# Side-chain choices in a nanobody against a YybH family protein

The starting design was a nanobody (VHH) for which modelling found no reliable placement on its target, a bacterial YybH family protein. All structures and all changes in binding described here were computed, and none was checked by experiment.

Target sequence: MKEPLEGLSLYFQKRHVFIAAFCWIFINPVSAENILAQSSEQQIRAVREASNAALKALDEEANSEFLTDDVLITTGNGTLISGKDKLRDYIADASDAQPMYWVRTPDEIIVNDVRGLAWEAGVWHGYHADDINGETSVFHGNYAAQWIRKSGEWKIQSQLFVTLN

Starting nanobody: QVQLVESGGGLVQSGDSLRLSCTASGRSIGDLILGWYRQAPGKRRELVADISSGGSTNYADSVKGRFTISRDNTKDTVYLQMNSLKPEDTAVYYCNAVDPDRMVDYWGKGTQVTVSS

A model of the two together, with the target as the first chain:
Amino acid sequence: MKEPLEGLSLYFQKRHVFIAAFCWIFINPVSAENILAQSSEQQIRAVREASNAALKALDEEANSEFLTDDVLITTGNGTLISGKDKLRDYIADASDAQPMYWVRTPDEIIVNDVRGLAWEAGVWHGYHADDINGETSVFHGNYAAQWIRKSGEWKIQSQLFVTLN
Amino acid sequence: QVQLVESGGGLVQSGDSLRLSCTASGRSIGDLILGWYRQAPGKRRELVADISSGGSTNYADSVKGRFTISRDNTKDTVYLQMNSLKPEDTAVYYCNAVDPDRMVDYWGKGTQVTVSS
């Protein structure tokens, strides 16, 4: 498991703690804000960052841990993929190829905590592996994603990609 | 299995022309982004030219006006016409094909181009 989501480790590097109302006044408001900043949106952003890192490392197994087993994906050229097994098969069909990676950058994340669901939308850029051409993207597009909270963890339940250029 | 095979490289004089060819086997190229990259000793591999599935082209500034990329999908082949060659064009030239749907690419083994002054 590469680059696990460790909210507390990230939180600790920013030096934050509990009991916000009272501690803010007298001890350390930065610590209290870190505890409060572990919102569902921030958890989702952390998972997206870990997913981007896994893809850049070409670690498909690590990235698959951020998806539900029944994830639905519409690829940038319109191919429909249903479930992790089909995604693995789709990737394996190009086993003689060099993997590329892409980076998703969210423009917005909107959370419904009562339902345990979230909306993400943004842009993505695709790159050659390694440091070819100074890390200039080869192609890009838009994406949207639906997130679901299962067993206390946010996972990607569906993603839609459109290649625009 | 997809394979890309380059041909047409060699040793030429400054000012000469060469035409590189790259033929794909194992897959039709119609949906792929095709490109030529080059690598001189001690430098990173850099884009020379690419051509989209729809025929739109992009060139490095150093080759604009001298090099022309083209594709023939019926022969599964991409070409690089290199005119007015300079010693600075000396490099190994690599064919590249990108599958944007699967987020993978394929590379040829390269062909040497050497331009003497």

Residues are numbered sequentially along each chain, rather than by an antibody scheme. Each mutant was made from, and compared with, the parent sequence, meaning the best design up to that point.

## In and around CDR3

The first mutant paired D101N with R102K, and the prediction was worse binding. It removed one negative charge from the binder and exchanged one positive side chain for another. Neither design had a dependable pose, so contacts could not explain the result.

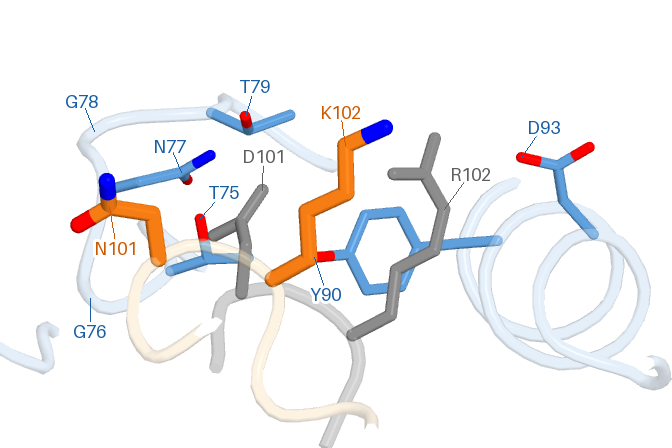
D101N and R102K near target Thr75, Asn77, Tyr90 and Asp93, with old side chains gray, new ones orange and target residues blue. In every panel, a dashed line is a polar contact in that particular model; only those that persist from model to model count as bonds in the text.

The P100I substitution seemed to hurt in the model. Replacing proline generally frees a loop's backbone, but with the binder's placement still uncertain, the cause remained unknown.

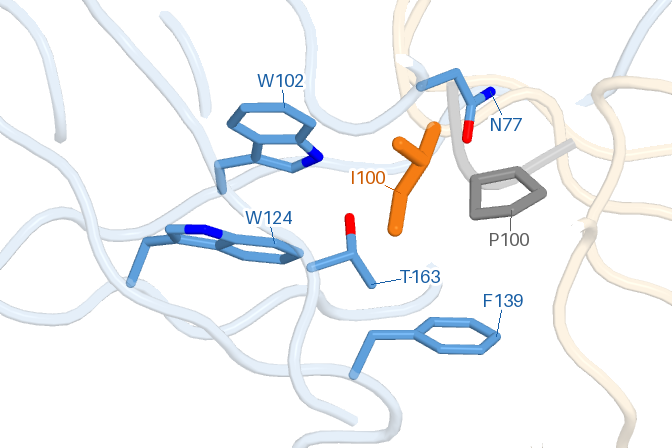
P100I with target Asn77, Trp102, Trp124, Phe139 and Thr163.

The N96D/V104N mutant was predicted to be a weaker binder than the parent sequence. It added a charge and made a hydrophobic position polar, again without a pose firm enough to interpret.

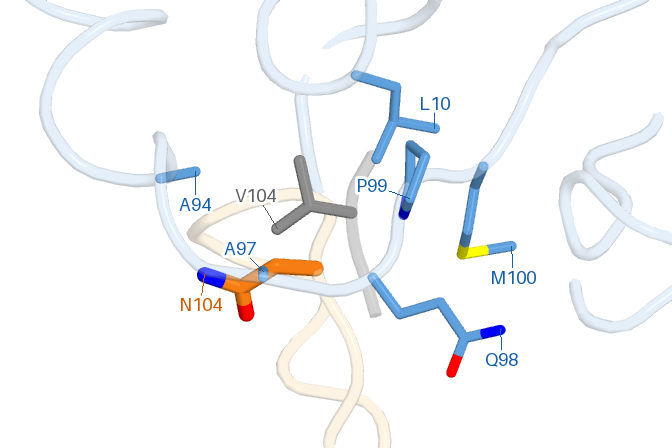
V104N near target Ala94, Ala97, Gln98 and Met100.

For R102L, the computed verdict was worse binding. Trading the binder's charged arginine for leucine produced no settled interface, and the starting design remained the parent sequence.

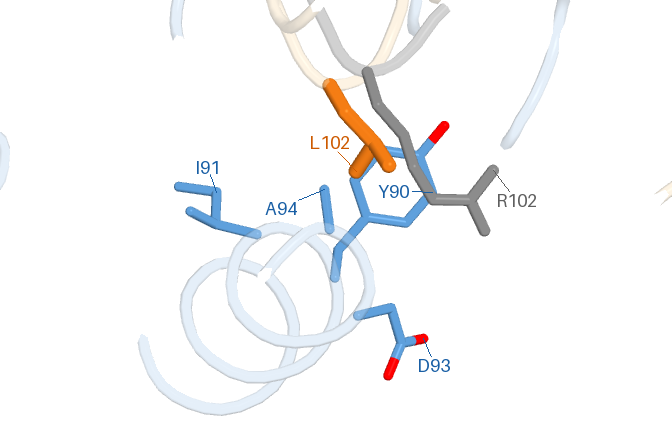
R102L with target Tyr90, Ile91, Asp93 and Ala94.

## The surface around target Phe139

The S52F substitution in CDR2 appeared to help predicted binding greatly. The nanobody now adopted a well-defined pose, with its Phe52 resting against target Phe139 and Asn165. A broad aromatic ring plausibly supplied packing that the small, polar serine could not. This mutant became the parent sequence.

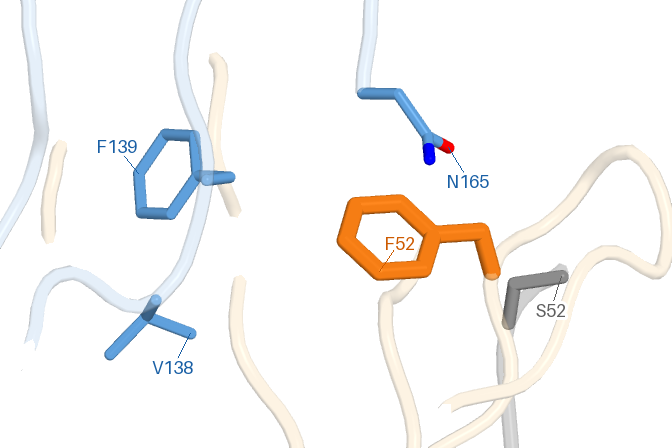
S52F with target Val138, Phe139 and Asn165.

The mutant combining I33L in CDR1 with V98I in CDR3 was modelled as a stronger binder than the parent sequence. Binder Leu33 lay against target Phe139, as isoleucine had. Binder Ile98 kept valine's contacts with target Met100 and Phe139 and also reached His128. Its extra carbon may have filled the space better, although neither substitution was tested alone. Both were carried forward.

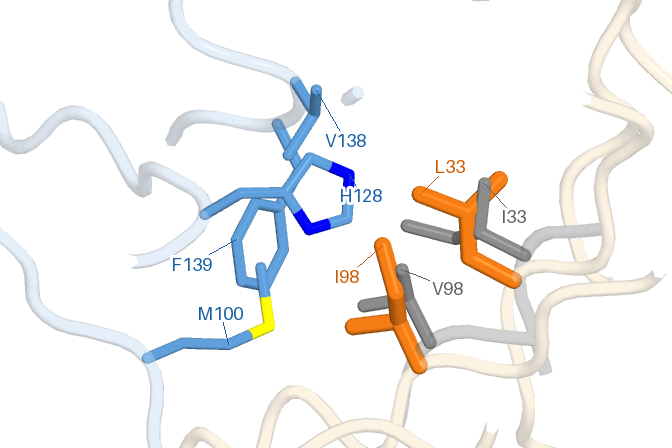
I33L and V98I with target Met100, His128, Val138 and Phe139.

## Target Gln98 and His128, and the CDR2 contact

For D105E in CDR3, the prediction was better binding. Like aspartate, binder Glu105 made a backbone-to-backbone hydrogen bond with target Gln98, hydrogen-bonded to His128 and touched Met100. It also packed against Gln98 and His128, while binder Met103 gained packing with target Met100. Since the charge was unchanged, the added reach probably accounted for the gain. Glu105 joined the parent sequence.

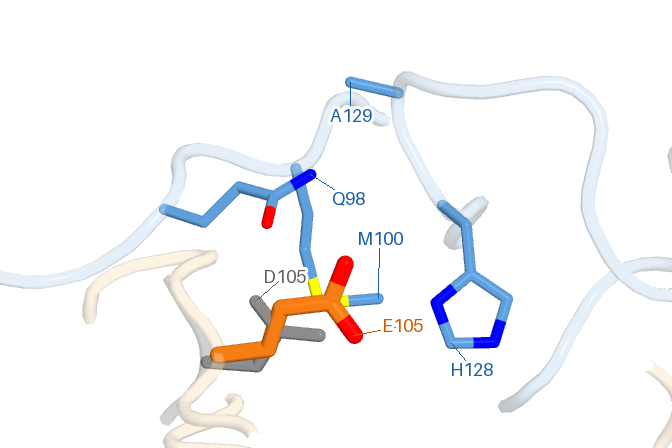
D105E with target Gln98, Met100, His128 and Ala129.

Together, F52I and E105K seemed to hurt modelled binding badly. Binder Ile52 still met target Asn165 but lost Phe139. Binder Lys105 kept glutamate's contacts and added a salt bridge to target Asp130, and binder Asp31 gained a backbone hydrogen bond to target Asn77. The lost aromatic packing may have outweighed these additions, though the charge reversal could also have contributed. Neither substitution was kept.

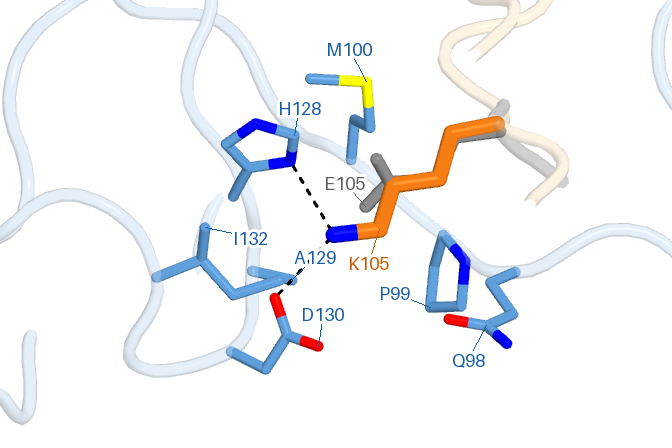
E105K near target Gln98, Met100, His128 and Asp130.

## The helix at target Tyr90

The R102S mutant was predicted to be a far weaker binder than the parent sequence. Binder Arg102 had formed a salt bridge with target Asp93, hydrogen-bonded to the backbone of Tyr90, and lain against Tyr90 and Ala94. Serine retained only the Tyr90 packing, and binder Met103 stopped packing against target Met100. Serine apparently lacked both the length and the charge that suited this site.

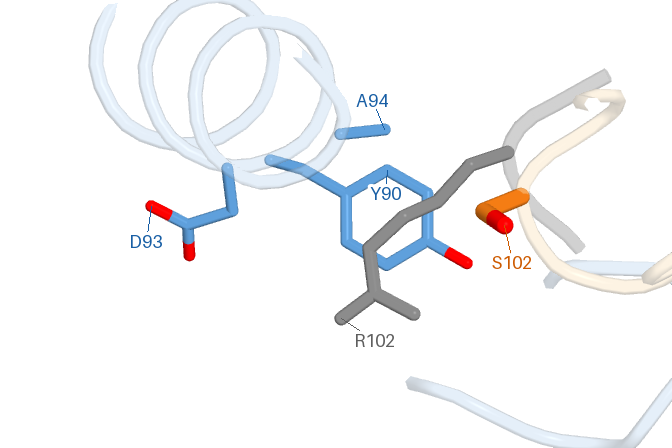
R102S with target Tyr90, Asp93 and Ala94.

## Target Phe139 and the nearby strand

For F52N, the outcome was worse predicted binding. Where binder Phe52 had covered target Phe139 and Asn165, asparagine only grazed Asn165, and binder Ser56 lost its hydrogen bond to that residue. Together with the serine and isoleucine results, this suggested that the position needed a large, nonpolar ring.

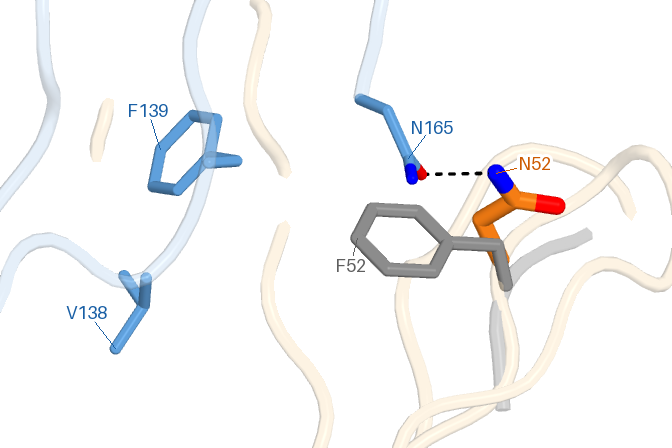
F52N with target Val138, Phe139 and Asn165.

The L33G substitution appeared harmful in the model. Without a side chain, binder position 33 made only glancing contact with target Phe139. Binder Met103 also lost target Phe139, and binder Trp107 lost target His128. New contacts from binder Arg102 to target Ile91 and binder Met103 to target Gly126 evidently did not compensate. Leucine may have supported the surrounding packing as well as its own.

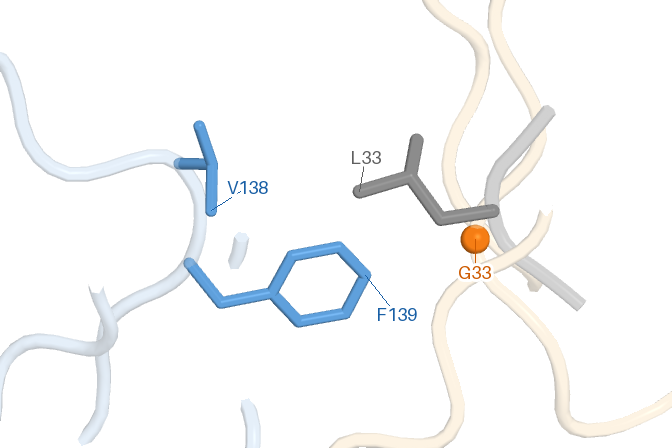
L33G with target Val138 and Phe139.

The M103V mutant was computed to bind about as well as the parent sequence. Binder Val103 preserved the backbone pairing with target Met100 and the packing against Met100, Tyr101 and Trp102. It no longer reached target Phe139, while binder Asp101 gained a hydrogen bond to target Thr163. A shorter hydrophobic residue seemed sufficient, but with no clear gain, Met103 stayed.

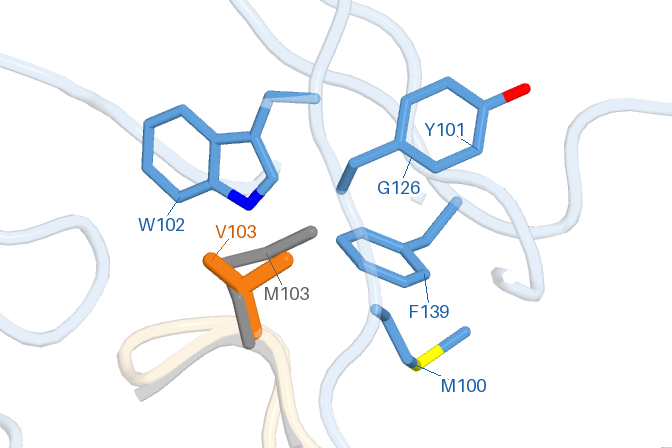
M103V with target Met100, Tyr101, Trp102, Gly126 and Phe139.

## Around target Asp93

For R102T, the prediction was much worse binding. Threonine touched target Tyr90 but gave up arginine's hydrogen bond to its backbone, the Ala94 contact and the Asp93 salt bridge. As with serine, a short hydroxyl side chain appeared unable to stand in for a long, positive one.

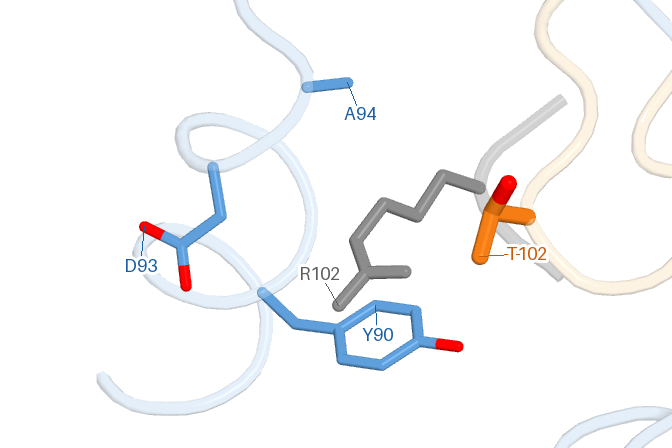
R102T with target Tyr90, Asp93 and Ala94.

## The target's C-terminal Asn165

The S56Y substitution in CDR2 seemed to do little to predicted binding. Binder Ser56 had hydrogen-bonded to target Asn165, whereas tyrosine packed against it, perhaps an even trade.

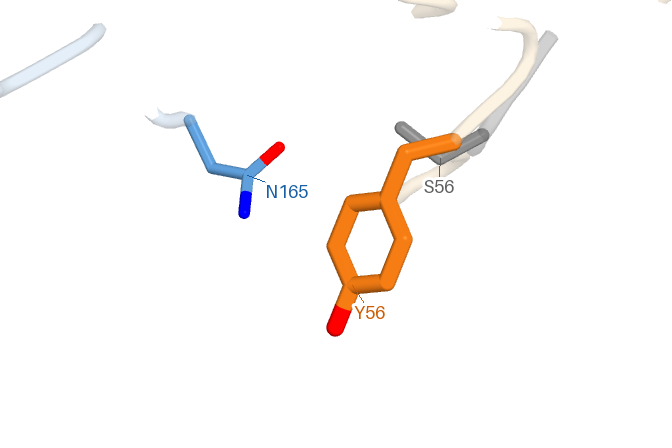
S56Y with target Asn165.

The S56H mutant was modelled as roughly equivalent to the parent sequence. Histidine likewise exchanged the hydrogen bond for packing against target Asn165. The position appeared to tolerate either kind of contact, and serine was retained.

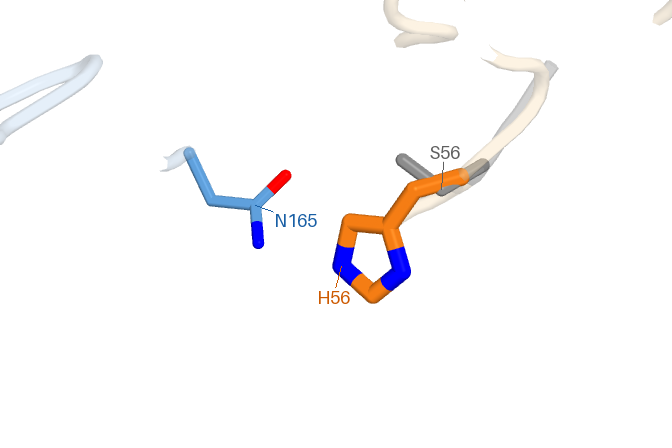
S56H with target Asn165.

## Target Phe139 and the Asn77 loop

For L33V with D101V, the computed result was worse binding. Binder Val33 lost target Phe139 and had no stable partner. Binder Asp101 had hydrogen-bonded to target Thr75, Tyr90 and the backbone of Asn77, whereas Val101 merely rested against Gly76 and Asn77.

Elsewhere, binder Phe52 lost target Phe139, binder Ser56 lost its bond to target Asn165, and binder Met103 traded packing with target Met100 for Trp124. Shortening the hydrophobic side chain, removing the polar network, or both could have been responsible.

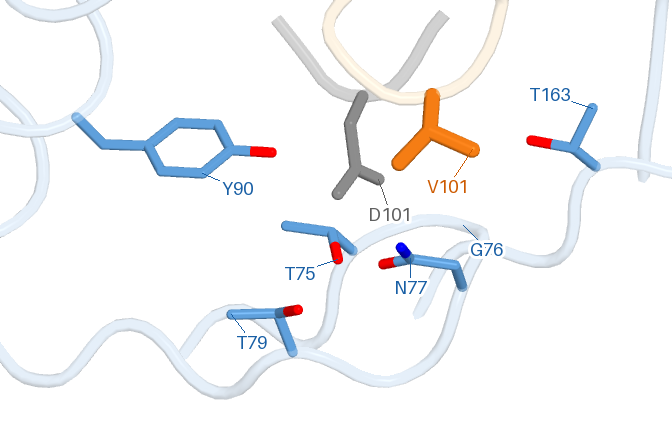
D101V near target Thr75, Gly76, Asn77 and Tyr90.

## The whole interface

The best design carried I33L, S52F, V98I and D105E. It had a confidently modelled interface and was predicted to bind far better than the starting nanobody.

Final sequence: QVQLVESGGGLVQSGDSLRLSCTASGRSIGDLLLGWYRQAPGKRRELVADIFSGGSTNYADSVKGRFTISRDNTKDTVYLQMNSLKPEDTAVYYCNAIDPDRMVEYWGKGTQVTVSS

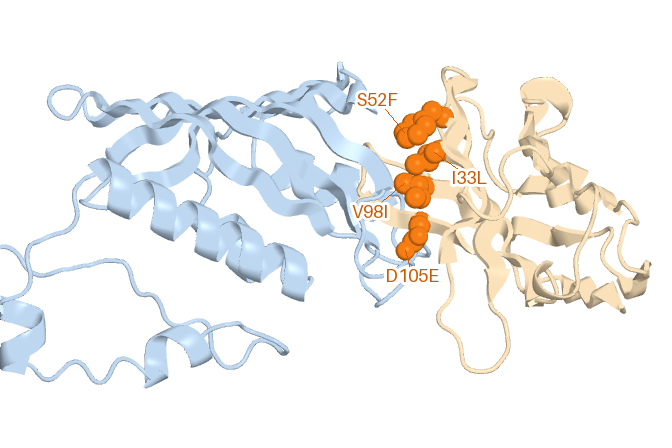
The final complex, with the target pale blue, the binder pale orange and the side chains that differ from the start as orange spheres.

The predictions favored a hydrophobic cluster around target Phe139, built from binder Phe52, Leu33, Ile98, Pro100 and Met103. The aromatic ring at position 52 had the clearest support, while Leu33 and Ile98 were introduced only as a pair.

They also favored specific polar side chains in the binder's CDR3: arginine at 102 to reach target Asp93 and Tyr90, and glutamate over aspartate at 105 beside target Gln98 and His128. Binder Asp101 supplied a network of hydrogen bonds, although it was never changed alone. The binder's framework added untested contacts, with Tyr37 and Trp107 against target His128 and Ile132, and Arg44 paired with target Asp131.

Binder position 56 tolerated tyrosine or histidine, and position 103 tolerated valine. The predictions argued against losing the ring at 52, stripping the side chain from 33 or shortening the arginine at 102, and a new contact elsewhere was no assurance of better predicted binding.